Side-chain swaps in a nanobody against a bacterial integron gene cassette protein

Target, an integron gene cassette protein: MRVILRNPHADDGRDFQYSLTVGREYEVLGLCIDSFRLLNDKDEPILYDTCCFEVSDAAEPEFWVSHDSEEGERYAHPAEWSRPGYFEDWHDGVPAVVACFWRDLERLYPWTAAERRTRRCT

Starting nanobody (numbered sequentially, like the target): QVQLVQSGGGLVQAGGSLRLSCAASVRNYRIYVMGWYRQAPGKQRELVADIDHGGNTDYADSGKGRFTISRDNAKNTVYLQMNRLKPEDTAVYYCHARHVSSSKIVAWGQGTQVTVSS

The predicted pose of the binder on its target:
């Protein structure tokens, strides 16, 4: 699944242009309620409001594990990332979680991994 | 549940300085990115600066080099030091909190007026 940033401003006035680029395509790493988890321009796995994007490829990866909250809110990510607190642990720098995330990204999202190797070299 | 209480602000002449403070009521302050937005009359809210628990900062271009964000994790407080203030810095300043893994704001402070006279 891929999306293009069209509107860098959230309804609460936040501007995403310091962490995302308008017109750039991002691969969706997962879904959480009304948000896409993207690898932003700083190589951070962050949730962004879906309303800011145009969907360029709506095909969802077959390896996503989906479940709904009691309110019918959807969560869909790779099984390896579906533990509660996984991304909080990533942002806290838990070594095993950080290492697993990058290994899984290389395996599950090879387009993103290749694209980010190009950015890091320039 | 996060509650944010602001202090500081007021009227200052151009070239002056102000320090804004924002105290958070939370159990686990370190999982939040703290920051400041501002809103001038008739304009959208814009980012000023944010800071994570490790001290990593982001600054908007409008205040870069003049504004300094800092946090005291022991006091659950974030500060914005604003130097060399300009009339265009006149706005209501809001502190905010978001989870480190999300761009969504989970709490806003009450707002503090900053007025810079020429």
């Amino acid at each position: 699944m891929r999306v293009i940033l069209r509107n860098p401003h959230a309804d609460d006035g936040r501007d995403f242009q310091y962490s995302l680029t308008v017109g750039r395509e991002y691969e969706v790493l997962g879904l959480c309620i009304d948000s896409f988890r993207l690898l932003n321009d700083k190589d951070e796995p962050i949730l962004y409001d879906t309303c800011c994007f145009e969907v360029s490829d709506a095909a969802e990866p077959e390896f996503w594990v989906s479940h709904d909250s009691e309110e019918g809110e959807r969560y869909a990510h790779p099984a390896e990332w579906s533990r509660p607190g996984y991304f909080e642990d990533w942002h806290d720098g838990v070594p095993a979680v950080v290492a697993c995330f990058w290994r899984d990204l290389e395996r599950l999202y090879p387009w993103t991994a290749a694209e980010r190797r190009t950015r890091r070299c320039t | 549940q996060v509650q944010l209480v602001q202090s500081g602000g007021g009227l200052v002449q151009a070239g002056g300085s102000l320090r804004l403070s924002c105290a958070a009521s939370v159990r686990n302050y370190r999982i939040y990115v703290m920051g400041w937005y501002r809103q001038a009359p008739g304009k959208q809210r814009e980012l000023v600066a944010d800071i994570d628990h490790g001290g990593n900062t982001d600054y908007a271009d409008s205040g870069k080099g003049r504004f300094t964000i800092s946090r005291d994790n022991a006091k659950n407080t974030v500060y914005l030091q604003m130097n060399r203030l300009k009339p265009e810095d006149t706005a209501v300043y809001y502190c905010h909190a978001r989870h480190v893994s999300s761009s969504k704001i989970v709490a806003w402070g009450q707002g503090t007026q900053v007025t810079v006279s020429s």

All structures and changes in binding described here were predicted by computation, and none was measured.

(1) The binder bearing S101T and S103G was predicted to fall far below the starting design, which remained the template. In the template, these CDR3 serines both made backbone hydrogen bonds with L47, on a target strand. S103 also bonded to target R14 and lay against target F16 and Y48. The mutant could not be placed reliably on the target. Glycine may have left the paired backbone too flexible, although the swaps were not tested separately.

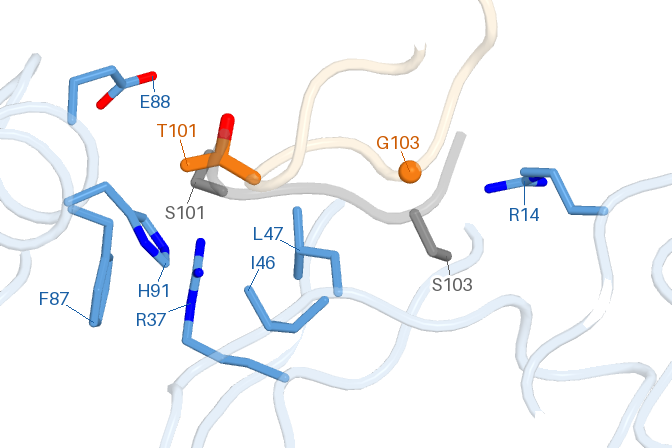
S101T and S103G near target R14, L47, F87 and H91, with old side chains in gray, new ones in orange and target residues in blue. Only one of the repeated predictions is pictured each time, with dashes for its possible hydrogen bonds; some don't hold up in repeat predictions, and the text doesn't count them.

(2) With S101T and K104R, predicted binding improved greatly, and this mutant became the template. T101 kept the backbone bond to target L47 and added packing against the target's helical F87, E88 and H91, plausibly through its extra methyl group. Where K104 had formed a salt bridge with target D34, the broader arginine head also reached D49 and lay against R14. Binder Q44 gained contact with target H9. The swaps shared the credit, but the result pointed to S103G as the liability in mutant 1.

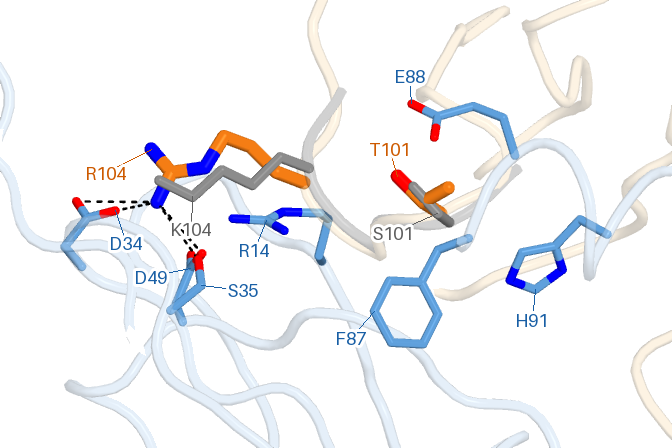
S101T and K104R with target D34, D49, F87, E88 and H91.

(3) T101K and S103Y appeared to render the binder far less potent than the template in the prediction, and were dropped. No dependable complex emerged. Both swaps put large side chains where small ones had paired with target L47, so crowding beside the strand was a reasonable inference.

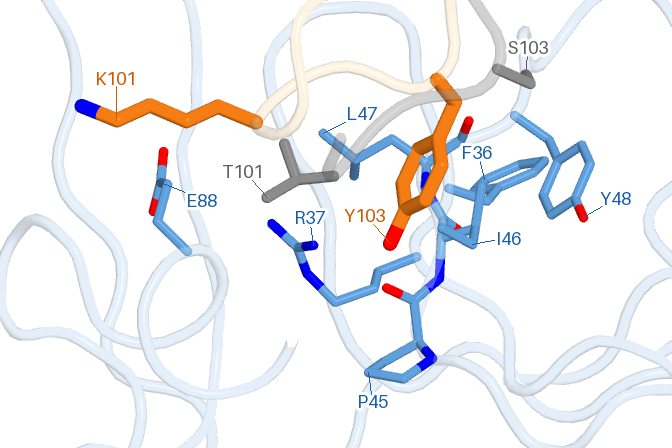
T101K and S103Y laid onto the template's pose, with target R37, L47, Y48 and E88.

(4) S103L and R104Y: computed binding deteriorated sharply, and the template stood. The mutant's position on the target was unresolved. Leucine lacked the hydroxyl with which S103 had bonded to the target's L47 backbone and was much bulkier, while tyrosine could not replace the arginine's salt bridges to target D34 and D49.

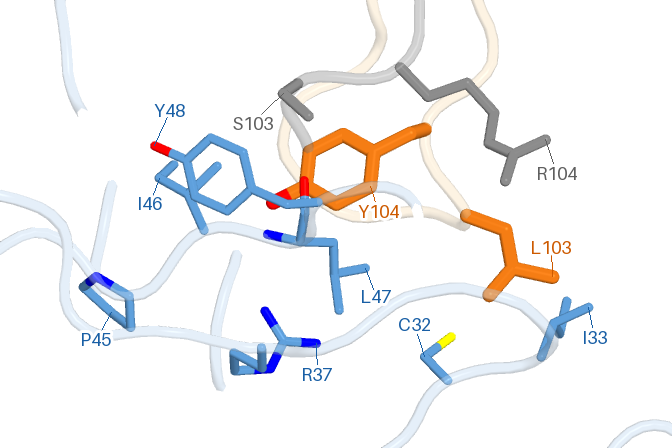
S103L and R104Y laid onto the template's pose, with target I46, L47 and Y48.

(5) Carrying S103D and I105T, the binder was predicted to be stronger than the template, which it replaced. D103 retained the backbone bonds to target R14 and L47 and the packing on Y48, gave up F16, and gained a salt bridge with R14. At 105, packing against target R14 gave way to a hydrogen bond with target D12. Binder R45 gained a backbone bond with target D15 and binder W108 packed against D12 and R14, while binder S102 loosened from target L47. Short polar side chains seemed to suit this charged target loop, though neither swap was isolated.

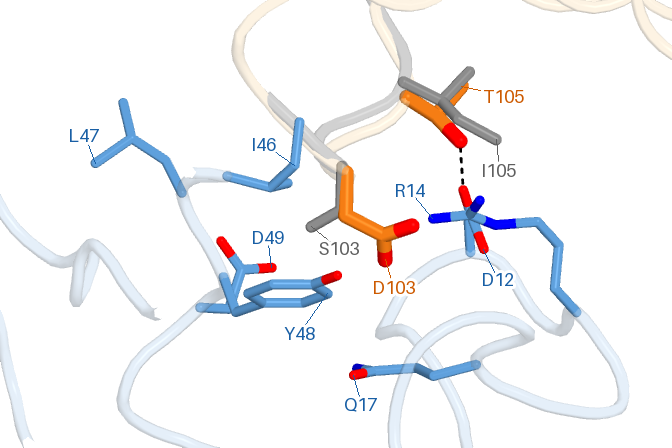
S103D and I105T with target D12, R14, L47 and Y48.

(6) Following S102Y and D103Y, the binder was expected to hold the target far less tightly, and the template was kept. Y102 hydrogen-bonded to target S35 and packed on L47, which the serine had only grazed. Y103 kept the backbone bonds and lay against target R14, F16 and Y48, but the salt bridge was gone. Binder R45, T101 and W108 also lost contacts with target D15, H91 and D12, respectively, suggesting that the rings had shifted the interface.

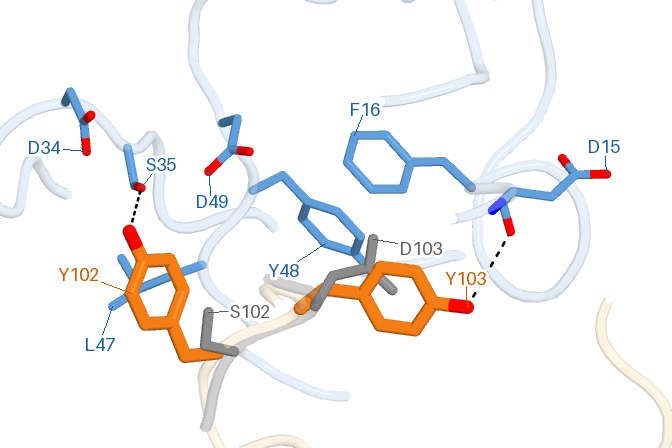
S102Y and D103Y with target F16, S35, L47 and Y48.

(7) The binder bearing H96Q and T101K underperformed the template by a wide predicted margin and was set aside. It had no reliable binding position. In CDR3, H96 had only brushed target R14, whereas T101 had sat against target F87, E88 and H91. As in mutant 3, the long, charged lysine was a likely misfit there.

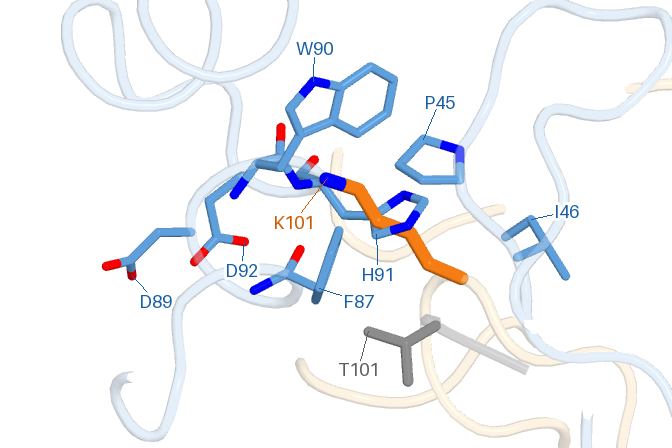
T101K laid onto the template's pose, with target I46, F87 and H91.

(8) With T101L and S102K, modelled binding weakened greatly, leaving the template unchanged. The complex could not be modelled with confidence. S102 had made only glancing contact with target I46 and L47, so it had little to lose, although lysine may have added obstruction. Leucine could in principle pack on target F87, but was perhaps too large for the threonine's place.

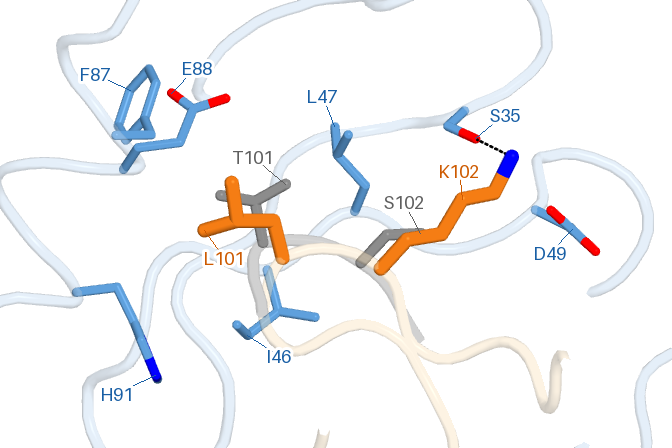
T101L and S102K with target L47, F87, E88 and H91.

(9) R104S and T105D were predicted to render the binder far less potent than the template, and neither was retained. No trustworthy arrangement was found. Serine removed the charge that had paired with target D34 and D49, and aspartate put an acid where threonine had bonded to target D12. Both swaps made CDR3 more negative beside acidic target residues, which probably disfavored association.

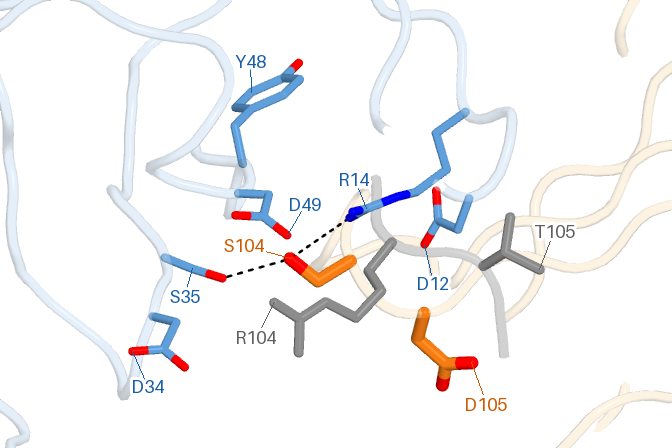
R104S and T105D with target D12, D34 and D49.

(10) Y29F and H53Y: predicted binding improved over the template, and the mutant took its place. Position 29, in CDR1, had no persistent target contact before or after. In CDR2, H53 had just reached target D92, and Y53 made no lasting contact. Binder W108 lost its packing on target D12. The contacts did not explain the gain.

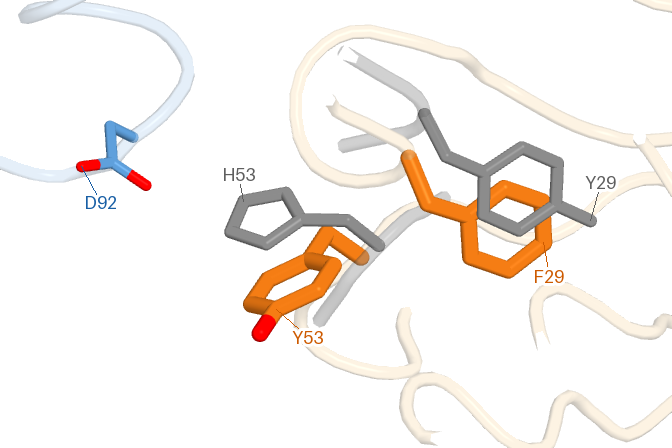
Y29F and H53Y with target D92.

(11) Carrying D50W and T101Y, the binder was probably far weaker than the template, according to the model, and was discarded. Its placement was uncertain. D50, in CDR2, had made no consistent target contact, but tryptophan could have disturbed the binder itself. Tyrosine at 101 may have overfilled the space beside target F87, E88 and H91.

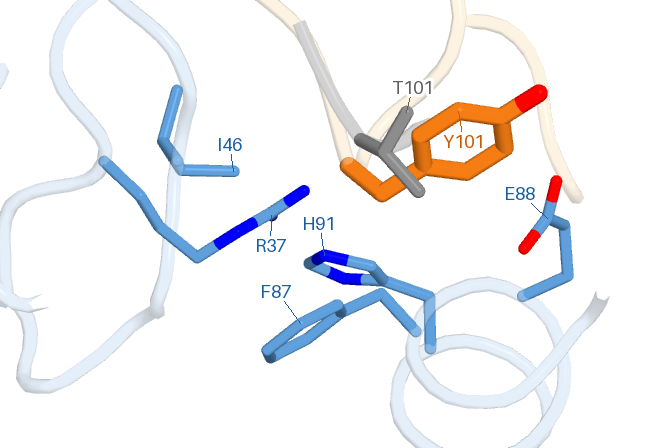
T101Y with target F87, E88 and H91.

(12) Following T101N and S102T, the binder was expected to bind much less tightly than the template, which was retained. These modest changes also yielded no credible complex. Asparagine lacked the threonine's methyl group and beta branch, so shape as well as size may have mattered against the target's helical patch. The new branch at 102, beside target I46 and L47, could also have been responsible.

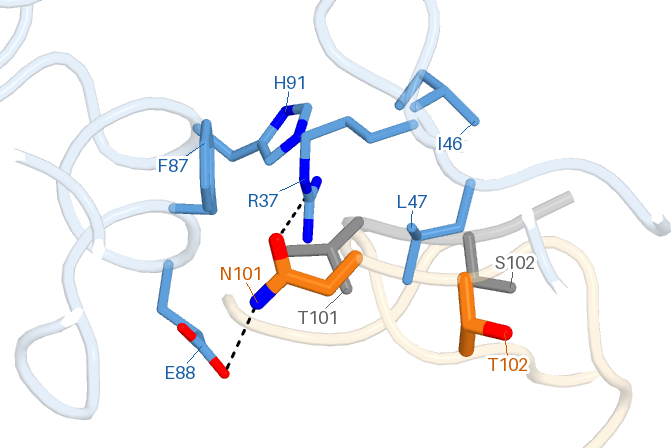
T101N and S102T with target I46, L47, F87 and H91.

(13) The binder bearing R30N and R104N underperformed the template in the prediction and was not adopted. In CDR1, R30 had packed on target D92 and formed a salt bridge with it, whereas N30 made no stable contact. N104 exchanged the salt bridge with target D49 for hydrogen bonds to S35 and the D49 backbone, and binder W108 regained target D12. Neutral bonds apparently did not make up for the lost charge pairs.

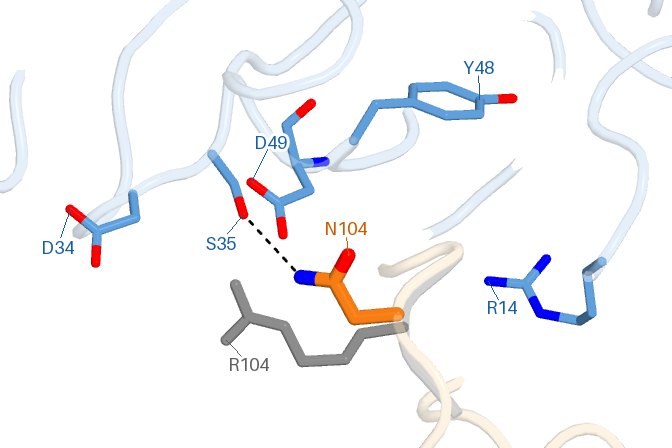
R104N with target D34, S35 and D49.

(14) With T101D and R104K, computed binding weakened greatly, and the template stood. D101 kept the bond to target L47 and contact with F87, and formed a salt bridge with target R37. However, it lost packing on E88 and H91 and brought its negative charge close to E88. K104 bridged target D34 and D49, and binder D103 and W108 gained packing on target F16 and D12, respectively. Since lysine preserved the charge pairing, D101 was the likelier liability.

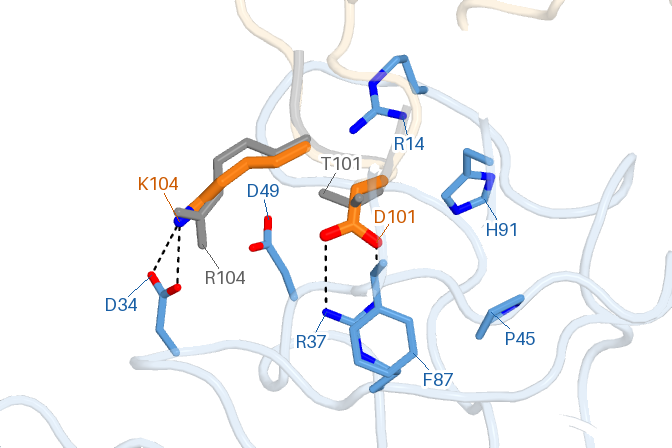
T101D and R104K with target D34, R37, D49, F87 and H91.

(15) H96W and D103Y were modelled as rendering the binder far less potent than the template, and were dropped. W96 packed on target R14, as H96 did in this template, and binder W108 picked up target D12. Y103 stayed paired with target L47 and lay against R14, F16, I46 and Y48, but lost both the salt bridge and the backbone bond to R14. As in mutant 6, broader packing did not appear to replace polar anchoring.

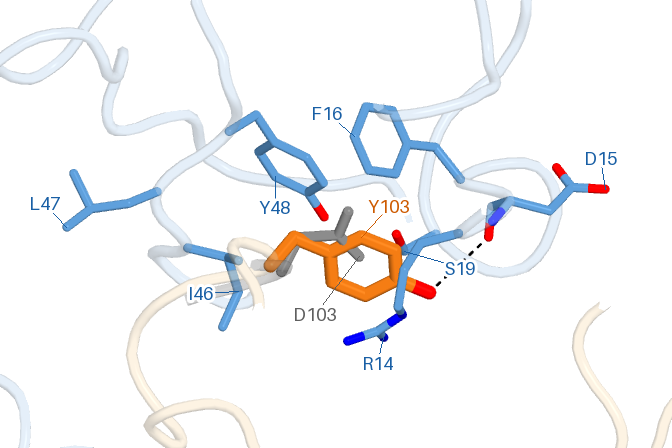
D103Y with target R14, F16, I46, L47 and Y48.

(16) D103Y and R104Y: predicted binding deteriorated steeply versus the template, which was kept. No well-defined complex was obtained. The adjacent rings removed the charges that had paired with target R14 and D49, and probably crowded the strand pairing as well.

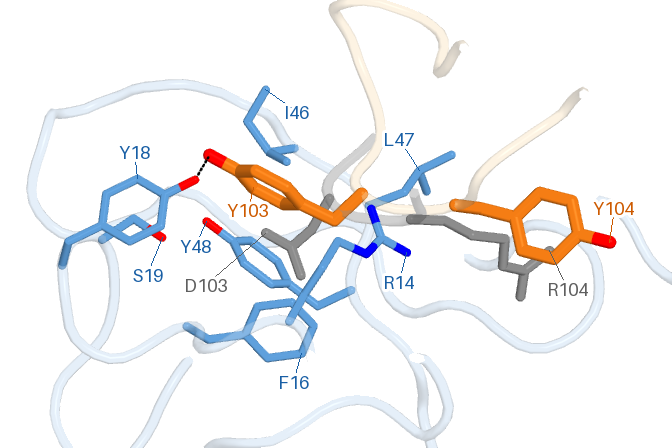
D103Y and R104Y with target R14, F16, L47 and Y48.

(17) Carrying D50Y and D103L, the binder was computed to be far weaker than the template and went no further. It could not be positioned with any certainty. D50 had no regular target partner to lose, whereas leucine at 103 forfeited the charge facing target R14 and added bulk beside Y48. This agreed with mutant 4, although an effect of D50Y could not be excluded.

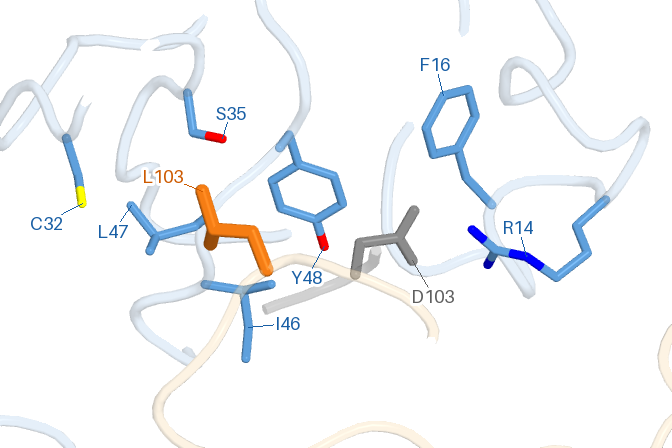
D103L laid onto the template's pose, with target R14, F16, L47 and Y48.

(18) Following R98G and H99S, the binder was expected to bind far less tightly, so the template was retained. The model did not settle on a complex. R98 had only skimmed target I46, and H99 had no sustained contact, so direct contacts did not account for the loss. These residues may have supported the shape of CDR3.

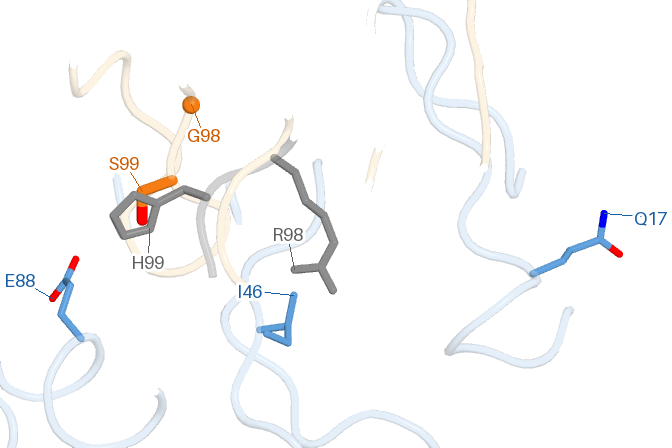
R98G and H99S with target Q17, I46 and E88.

(19) The binder bearing R30S and D103A was predicted to underperform the template, which was kept. S30 lost the contact with target D92. A103 lost the salt bridge with target R14, but retained the backbone bonds to R14 and L47 and packed on F16 and Y48. Binder W108 gained a hydrogen bond and packing with target D12. The decline was milder than in any mutant with leucine or tyrosine at 103, consistent with a preference for a small side chain.

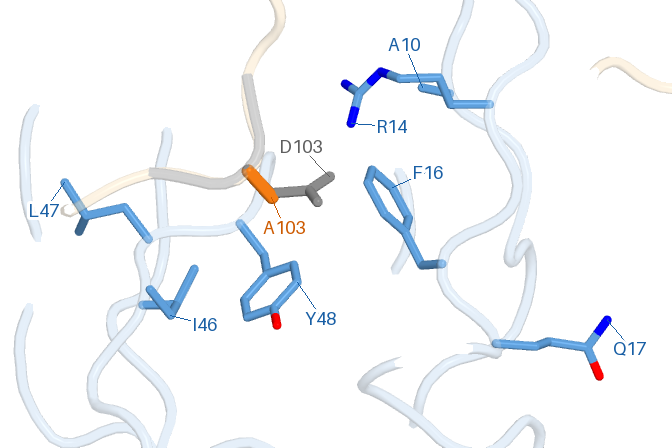
D103A with target R14, F16, L47 and Y48.

The best design overall was mutant 10, which carried Y29F, H53Y, S101T, S103D, K104R and I105T. It was predicted to bind far better than the starting nanobody, with a confidently modelled interface.

Final sequence: QVQLVQSGGGLVQAGGSLRLSCAASVRNFRIYVMGWYRQAPGKQRELVADIDYGGNTDYADSGKGRFTISRDNAKNTVYLQMNRLKPEDTAVYYCHARHVTSDRTVAWGQGTQVTVSS

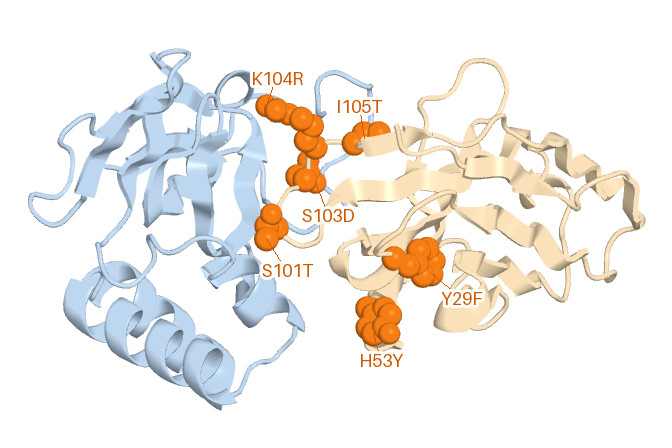
The whole final complex, with the target in pale blue, the binder in pale orange and side chains that differ from the start as orange spheres.

The predictions favored a CDR3 paired with the target strand at L47 through the backbone of binder positions 101 and 103. Threonine suited 101, packing against target F87, E88 and H91, with binder V100 also engaging H91. Position 103 favored a small side chain other than glycine, with aspartate supplying a salt bridge to target R14. The best design also had arginine at 104 facing target D49, and threonine at 105 hydrogen-bonded to target D12 and R14. Around this core, binder R30 and D58 paired with target D92 and K42, binder Y37, H96 and W108 packed on target R14, and binder Q44 met target H9. F29 and Y53 were favored together for reasons the contacts did not reveal.

The predictions disfavored mutants with bulky or charged residues or asparagine at 101, glycine or large residues at 103, loss of positive charge at 30 or 104, an acid at 105, or truncated side chains at 98 and 99. Because every swap was made alongside another, these preferences for individual positions remained inferences.